Antibody mutations against a DUF4440 domain-containing protein from Hyphomicrobiales

Target sequence: MSLNKPDIDMFFALETSLHRPEIRASREVVSDLIADEFIEFGKFGRVYNKQITVEALAGETAQASASLPYVSDFSVRPLSDRVVLVTYKSIRTSADCQNNDETLRSSIWKLMAGRWQMIFHQGTPVPNQ

Starting antibody Fv, numbered sequentially along each chain: VH: EVQLVESGGGLVQPGGSLRLSCAASGFDINYFWMSWVRQAPGKGLEWVATIVPRSTLAYYLDSVKGRFTISRDSSKNTLYLQMNSLRAEDTAVYYCAPLGTITFDYWGQGTLVTVSS VL: DIQMTQSPSSLSASVGDRVTITCKASQNIDRYLAWYQQKPGKAPKTLIYLAINLLTGVPSRFSGSGSGTDFTLTISSLQPEDFATYFCLQDYSFPWTFGQGTKVEIK

The predicted pose of the binder on its target:
């Protein structure tokens, strides 16, 4: 499958929409974006499924979702006609602007029943130096 | 080719109603933060409304809450703005565009709404 | 609500000049700021997203910088086609808000 610019922009919009508090607070929208077979390997070694993720995002405190992450190095690579790999770096800066929390991220999106859903996510923390 | 075409503007009396349409081609509006932005003659840009991707949730400029409704029809790939109880200060060119964290740029050409007696 | 204040409101400059436009947010918006160019009678055109990222097809003489509350759009060598009004937009939190605009006039 060959991706054009609108396709790449669509995956950027899909991925980054899950960063926004307006989306994360909505069980309905998160459930629409995440596949039933979804698995996440969190950056601290926890494993999440769809149900855990939907509830965790809906239950976030204002402090936990106070800032949106900065996204860099965004890349989309087709794995098949209906499956893409998304990779990027996410950066959250502390409220005092003294520390960055950097995470390398990967997601797999699959086209199912006429819509794209995330089937896999993994965060890998970048060690502070 | 990406294209956005607004329509439905016109002259209307205060208290009247109009429905603006924005027909999109070349991308699926259901995945984007589709927005209406207006510009009064000789003035700057003002954000009016945004509809949340994959959802009916929407956000509005305070002065239009309760009077304006943003919606989409995914089968027609078309964004709408229903404007009720129109006021003279709603007079503007209305643009549709995907806004937010976006890596591409497409704006419609705009449609003029004039509210006067 | 987050207010966006642009400076200056207008400026005049010569072809080849370095032009700087600033945008200040009333509270922290991290990097969630976009820059737009609008020529008279035309729809706006997006130049920059997430404060620093140029859209494809935007000339490299345009650059963005800043985070938090203070942001800058720079045109390194002004060209005649850069005569326009420039707006910033914060897309950090609703309601999204534009700055009031900066008109750039070529001498």
């Amino acid at each position: 499958m060959s991706l054009n610019k609108p396709d790449i922009d669509m995956f950027f919009a899909l991925e980054t929409s899950l960063h926004r508090p307006e989306i994360r607070a909505s069980r309905e929208v998160v459930s629409d974006l995440i596949a039933d077979e979804f698995i996440e390997f969190g950056k601290f070694g926890r494993v999440y499924n769809k149900q855990i993720t939907v509830e965790a995002l809906a239950g976030e405190t204002a402090q936990a979702s106070a800032s949106l992450p900065y996204v860099s190095d965004f890349s989309v690579r087709p794995l098949s006609d209906r499956v893409v790999l998304v990779t990027y770096k996410s950066i959250r800066t502390s409220a005092d602007c003294q520390n960055n929390d950097e995470t390398l991220r990967s997601s797999i999106w699959k086209l199912m029943a006429g819509r794209w859903q995330m089937i896999f996510h993994q965060g890998t923390p970048v060690p502070n130096q | 080719e990406v294209q956005l075409v607004e329509s439905g503007g016109g002259l209307v009396q205060p208290g009247g109603s109009l429905r603006l349409s924005c027909a999109a081609s070349g991308f699926d509006i259901n995945y984007f933060w589709m927005s209406w932005v207006r510009q009064a003659p000789g003035k700057g840009l003002e954000w009016v409304a945004t509809i949340v991707p994959r959802s009916t949730l929407a956000y509005y400029l305070d002065s239009v809450k309760g009077r304006f409704t943003i919606s989409r029809d995914s089968s027609k790939n078309t964004l709408y703005l229903q404007m009720n109880s129109l006021r003279a200060e709603d007079t503007a060119v209305y643009y549709c565009a995907p806004l937010g964290t976006i890596t591409f740029d497409y704006w419609g050409q705009g449609t003029l709404v004039t509210v006067s007696s | 609500d987050i207010q966006m204040t642009q400076s200056p409101s207008s400026l005049s400059a010569s072809v080849g000049d370095r032009v700087t436009i600033t945008c200040k947010a009333s509270q922290n918006i991290d990097r969630y700021l976009a820059w737009y160019q609008q020529k008279p009678g035309k729809a706006p055109k997006t130049l920059i997203y997430l404060a620093i990222n140029l859209l494809t097809g935007v000339p490299s003489r345009f650059s963005g910088s800043g985070s938090g509350t203070d942001f800058t759009l720079t045109i390194s060598s002004l060209q005649p086609e850069d005569f326009a009004t420039y707006f910033c937009l914060q897309d950090y939190s609703f309601p999204w808000t534009f700055g009031q605009g900066t008109k750039v006039e070529i001498k």

All structures and binding effects here are model predictions, and experiments might show otherwise.

Trial 1. What do heavy-chain p.Thr103Asn (CDR-H3) and light-chain p.Leu50Met (CDR-L2) do? Result: Predicted affinity is much lower. Asn103 keeps threonine's backbone hydrogen bond to target Lys5 but loses the bond to target Asp9 and the packing on target Phe12. Met50 rests on target Tyr70 as leucine did. The heavy-chain mutation is the likelier cause, though it is not tested alone.

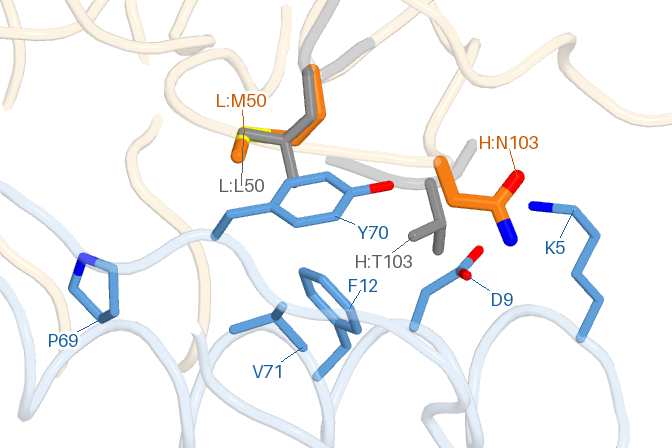
Heavy-chain p.Thr103Asn and light-chain p.Leu50Met near target Lys5, Asp9, Phe12 and Tyr70, with old side chains gray, new ones orange and target residues blue. Here and below, any dashes link polar atoms that lie close in one sampled model; the text goes by what most predictions agree on, which may be fewer bonds.

Trial 2. How does heavy-chain p.Thr103Tyr fare? Result: It ranks far lower than the parent sequence. Tyrosine still touches target Phe12, but the hydrogen bonds to target Lys5 and Asp9 disappear. A rigid ring may be too bulky to let the loop lie close to this helix.

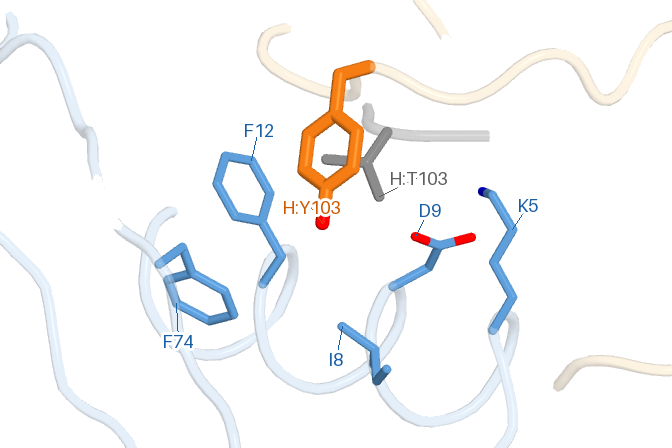
Heavy-chain p.Thr103Tyr near target Lys5, Asp9 and Phe12.

Trial 3. What follows from heavy-chain p.Phe32Met (CDR-H1) and p.Ser55Tyr (CDR-H2)? Result: The pair is predicted to be severely damaging. Phe32 lies against target Asp9, Met10 and Ala13, while Ser55 only grazes target Val29. The mutant has no reliably modelled binding position, so its contacts cannot explain the drop.

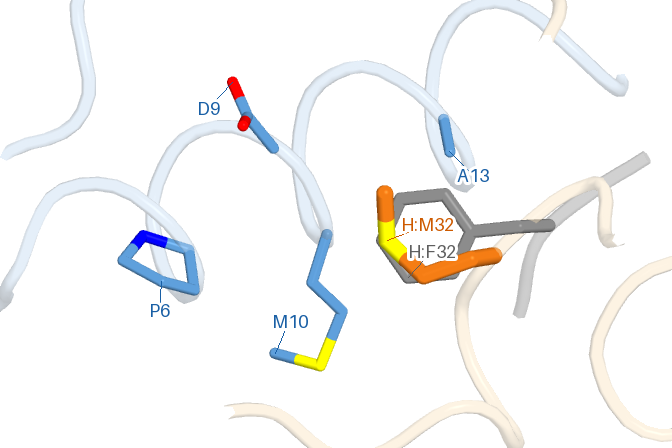
Heavy-chain p.Phe32Met near target Asp9, Met10 and Ala13.

Trial 4. What about heavy-chain p.Gly100Leu and p.Thr101Val in CDR-H3? Result: They are expected to enhance affinity and enter the parent sequence. Leu100 brushes target Phe12 and Arg20, where glycine had no stable contact, and position 101 moves from target Phe12 to Asp9. Heavy-chain Ile102 gains a backbone hydrogen bond to target Asp9 and packs against target Phe12 and Phe74. This reseating may outweigh the lost heavy-chain contacts with target Lys5, Ala13 and Ser17.

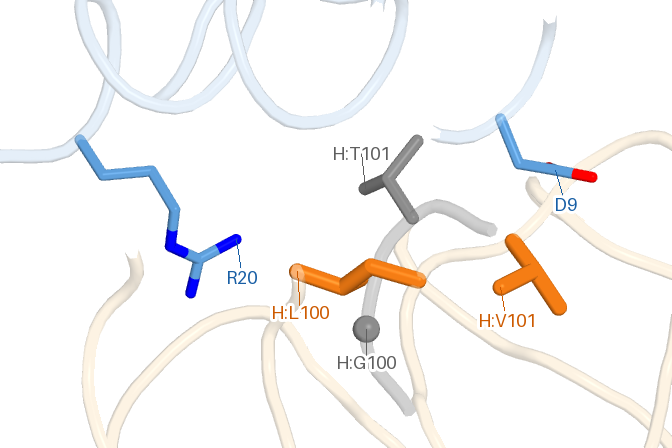
Heavy-chain p.Gly100Leu and p.Thr101Val near target Asp9 and Arg20, with the old binder laid onto the new pose.

Trial 5. Do heavy-chain p.Tyr59Lys (CDR-H2) and p.Ile102Ser (CDR-H3) matter? Result: They are predicted to be tolerated, and the parent sequence stays. Lys59 touches target Glu22 as tyrosine did, without forming a salt bridge. Ser102 gives up target Phe74 but adds another hydrogen bond to target Asp9, perhaps an even trade.

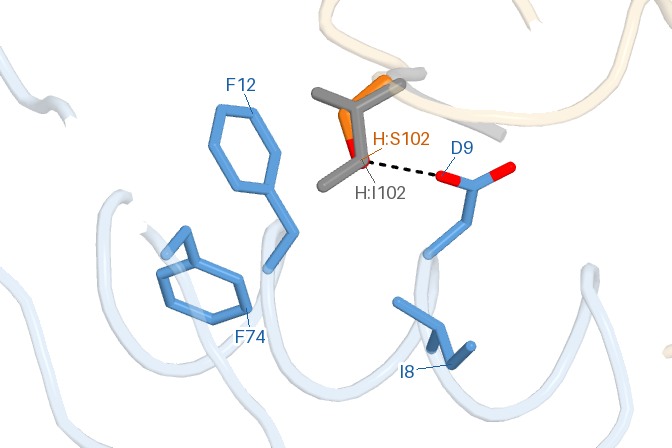
Heavy-chain p.Ile102Ser near target Asp9, Phe12 and Phe74.

Trial 6. How do heavy-chain p.Phe32Thr and light-chain p.Tyr92Asp (CDR-L3) compare? Result: They score far below the parent sequence. Thr32 loses the ring's packing on target Asp9 and Met10. Asp92 loses tyrosine's hydrogen bonds to target Arg20 and Ala66 and only skims target Leu68. Both shorter side chains leave target surface uncovered, so either could be responsible.

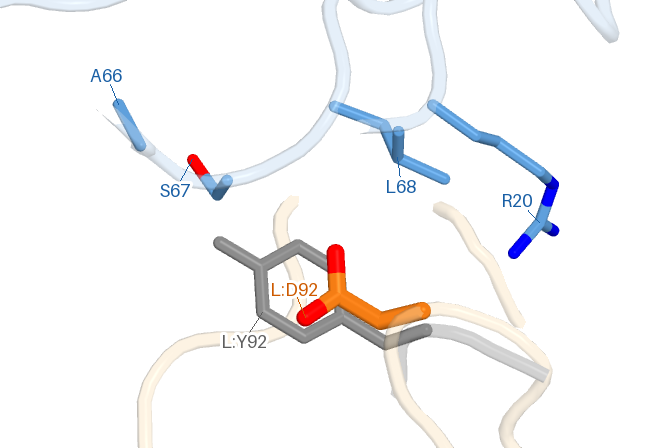
Light-chain p.Tyr92Asp near target Arg20, Ala66, Ser67 and Leu68.

Trial 7. What happens with heavy-chain p.Thr103Met and p.Phe104Ser in CDR-H3? Result: Predicted affinity is higher, and both mutations are carried forward. Met103 gives up threonine's side-chain hydrogen bonds but lies along target Lys5, Ile8 and Asp9. Ser104 sheds the ring's packing on target Lys5, Pro6 and Asp9. Both keep their backbone bonds to target Asp9, while heavy-chain Arg54 loses some contacts. Flexible methionine may follow the helix well, but the credit cannot be divided.

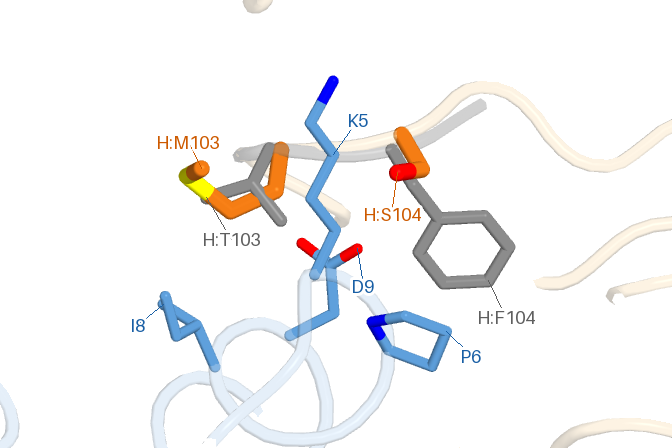
Heavy-chain p.Thr103Met and p.Phe104Ser near target Lys5, Pro6, Ile8 and Asp9.

Trial 8. What is the effect of heavy-chain p.Arg54Ser (CDR-H2) with light-chain p.Phe94Tyr (CDR-L3)? Result: The pair is expected to reduce affinity. Serine removes a like-charge pairing with target Arg115, but also the salt bridge to target Asp32. Tyr94 makes less contact with target Glu22 than phenylalanine did. The missing salt bridge is a plausible cause.

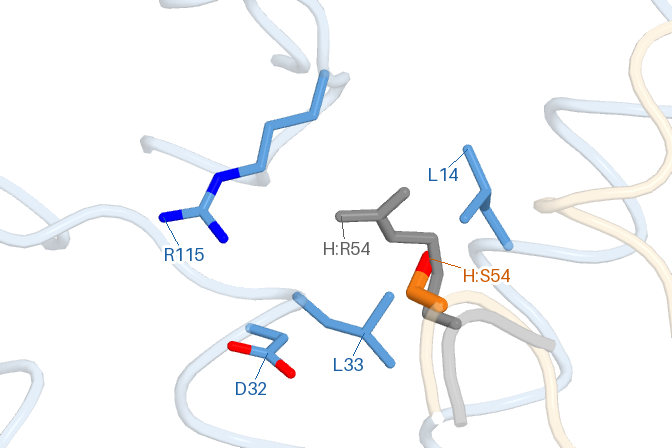
Heavy-chain p.Arg54Ser near target Asp32, Leu33 and Arg115.

Trial 9. What does heavy-chain p.Leu100Gln change? Result: It ranks level with the parent sequence, which remains. Glutamine's amide hydrogen-bonds to target Arg20, which leucine only brushed. The new bond may merely repay the cost of displacing water from polar groups.

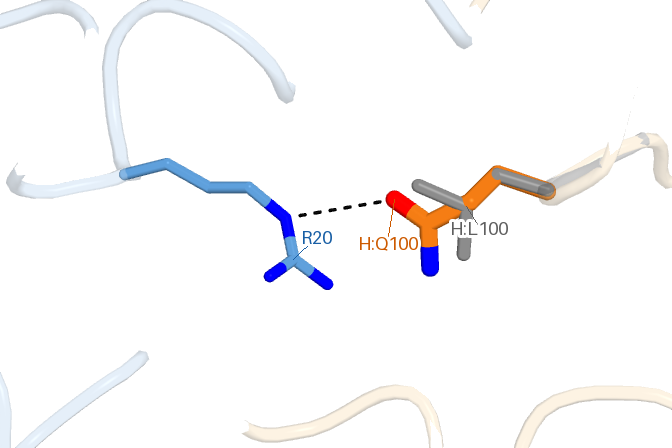
Heavy-chain p.Leu100Gln near target Arg20.

Trial 10. And heavy-chain p.Leu100Phe? Result: Predicted affinity is about the same, so leucine stays. The ring reaches target Thr16 and Arg20, and heavy-chain Trp33 regains a hydrogen bond to target Ser17. However, heavy-chain Ile102 loses its hold on target Asp9 and Phe12, so gains and losses may cancel.

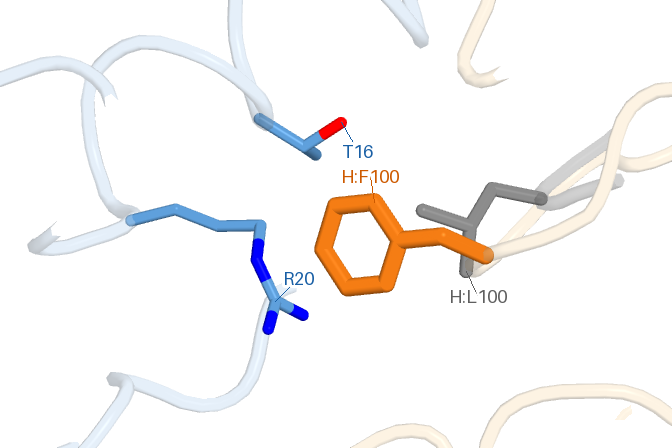
Heavy-chain p.Leu100Phe near target Thr16 and Arg20.

Trial 11. How do heavy-chain p.Val101Lys and light-chain p.Tyr92Asn perform? Result: They rank far lower than the parent sequence. Lys101 leaves target Asp9 for Phe12 and Thr16, and Asn92 trades packing on target Leu68 for a backbone bond to target Arg20. A charge against a hydrophobic ring could be costly, as could uncovering the leucine.

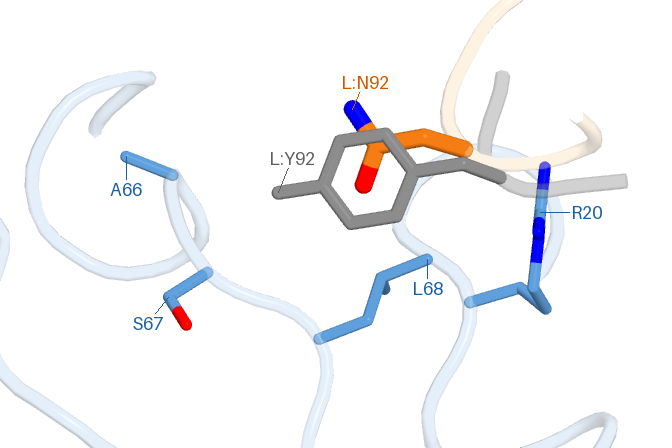
Light-chain p.Tyr92Asn near target Arg20 and Leu68.

Trial 12. What comes of heavy-chain p.Ser104Met and light-chain p.Phe94Met? Result: The pair is predicted to be neutral and is not adopted. Met104 keeps the backbone bond to target Asp9 and adds packing on target Lys5 and Pro6, to no evident benefit. Met94 takes over phenylalanine's contact with target Glu22.

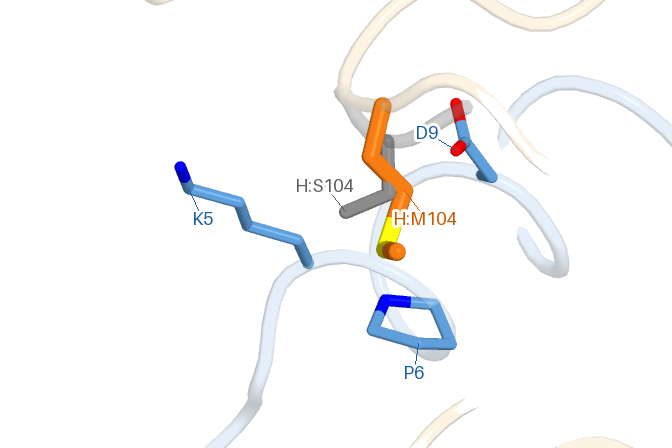
Heavy-chain p.Ser104Met near target Lys5, Pro6 and Asp9.

Trial 13. Does heavy-chain p.Ser104Ala make a difference? Result: It scores alongside the parent sequence, which is retained. Alanine touches target Lys5 and preserves the bond to target Asp9. That bond comes from the backbone, which probably explains why serine's hydroxyl is dispensable.

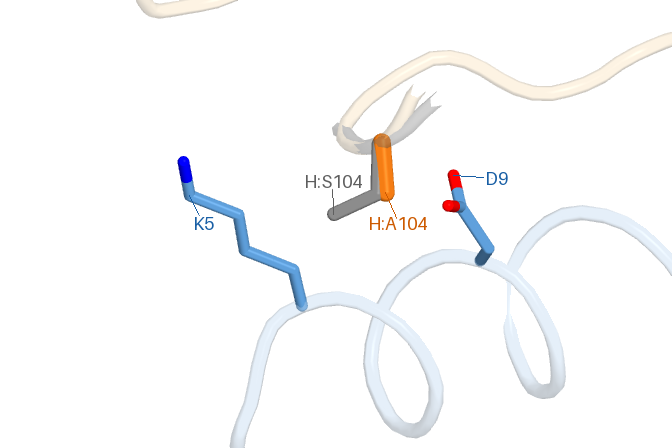
Heavy-chain p.Ser104Ala near target Lys5 and Asp9.

Trial 14. What do heavy-chain p.Ile102Glu and light-chain p.Tyr32His (CDR-L1) do? Result: Predicted affinity is lower. Glu102 keeps isoleucine's contacts but places a negative charge by target Asp9, Phe12 and Phe74, which is probably unfavorable. His32 hydrogen-bonds to the backbone of target Leu68 and Pro69 but loses tyrosine's packing on the proline, so it may share the blame.

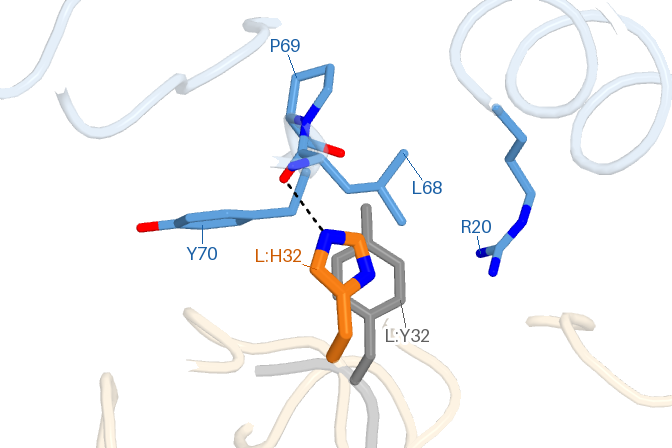
Light-chain p.Tyr32His near target Leu68, Pro69 and Tyr70.

Trial 15. How does heavy-chain p.Val52Pro in CDR-H2 fare? Result: It is predicted to be advantageous and joins the parent sequence. Proline meets target Ile23 as valine did, while heavy-chain Pro53 gains contact with target Ala13 and heavy-chain Arg54 with target Leu33. Proline's restricted backbone may hold the loop in a shape that fits these helices.

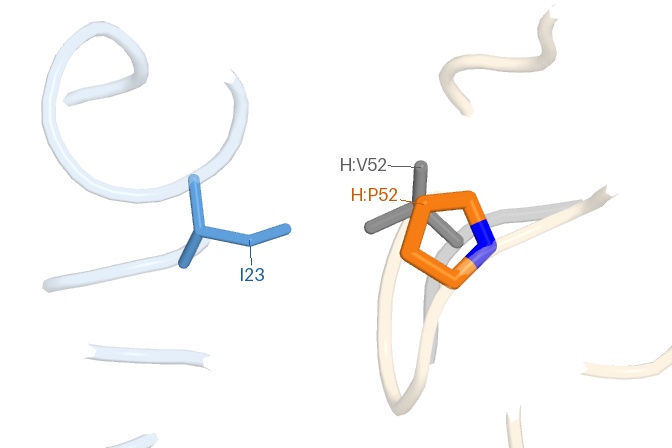
Heavy-chain p.Val52Pro near target Ile23.

Trial 16. What about heavy-chain p.Tyr31Pro (CDR-H1) with light-chain p.Tyr32Asn? Result: They score below the parent sequence. Pro31 still touches target Met10 and Leu14 but loses tyrosine's packing and hydrogen bond at target Trp116. Asn32 loses target Pro69 and only grazes target Arg20 and Leu68. Both replacements may be too short.

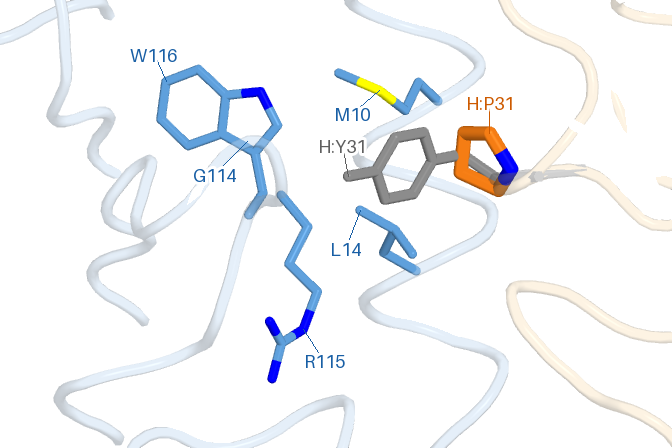
Heavy-chain p.Tyr31Pro near target Met10, Leu14 and Trp116.

Trial 17. What follows from light-chain p.Arg31Tyr and p.Tyr32Gln in CDR-L1? Result: They are predicted to be tolerated, and the parent sequence stands. Tyr31 replaces arginine against target Tyr70. Gln32 loses target Pro69 but keeps target Leu68 and hydrogen-bonds to target Arg20. This bond, and a new one from light-chain Asp30 to the backbone of target Leu68, may compensate.

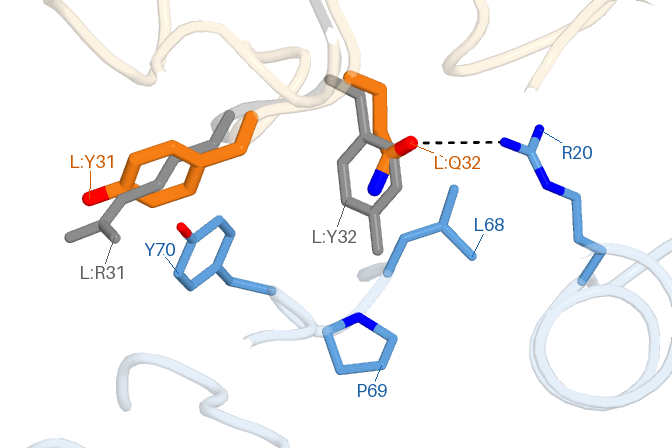
Light-chain p.Arg31Tyr and p.Tyr32Gln near target Arg20, Leu68, Pro69 and Tyr70.

The best design comes from trial 15 and carries heavy-chain p.Val52Pro, p.Gly100Leu, p.Thr101Val, p.Thr103Met and p.Phe104Ser. It ranks far higher than the start, and its interface is modelled with confidence.

Final sequence: VH: EVQLVESGGGLVQPGGSLRLSCAASGFDINYFWMSWVRQAPGKGLEWVATIPPRSTLAYYLDSVKGRFTISRDSSKNTLYLQMNSLRAEDTAVYYCAPLLVIMSDYWGQGTLVTVSS VL: DIQMTQSPSSLSASVGDRVTITCKASQNIDRYLAWYQQKPGKAPKTLIYLAINLLTGVPSRFSGSGSGTDFTLTISSLQPEDFATYFCLQDYSFPWTFGQGTKVEIK

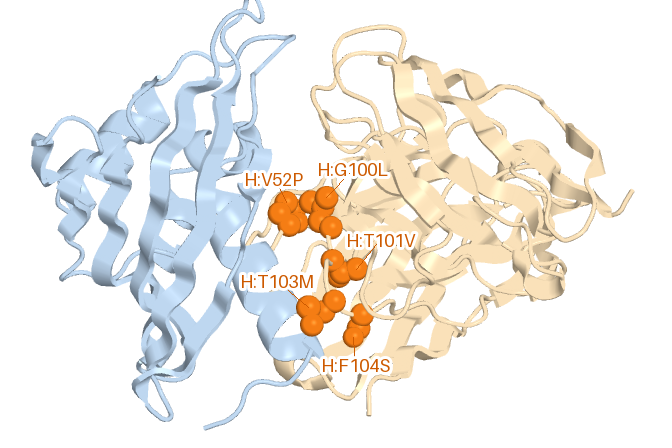
The final complex, with the target pale blue, the antibody pale orange and side chains that differ from the start as orange spheres.

What does this target want from a binder? The predictions favor a CDR-H3 whose backbone at heavy-chain positions 102 to 104 hydrogen-bonds to target Asp9. Around it they favor valine at 101, an uncharged residue at 102 by target Phe12, and methionine at 103 along target Lys5 and Ile8. Heavy-chain positions 100 and 104 accept varied side chains. In CDR-H2, they favor proline at 52 against target Ile23 and arginine at 54 paired with target Asp32.

They also favor keeping heavy-chain Tyr31 and Phe32 over target Met10, and light-chain Tyr92 on target Leu68, although these rings were replaced only in paired mutations. Light-chain position 32 appears to need enough reach to pack on target Leu68, as tyrosine and glutamine do. The changes to avoid, by these predictions, are tyrosine at heavy-chain 103 and, less certainly, asparagine there, charges at heavy-chain 101 or 102, and short polar replacements for those rings. An added hydrogen bond alone is no guarantee of higher predicted affinity.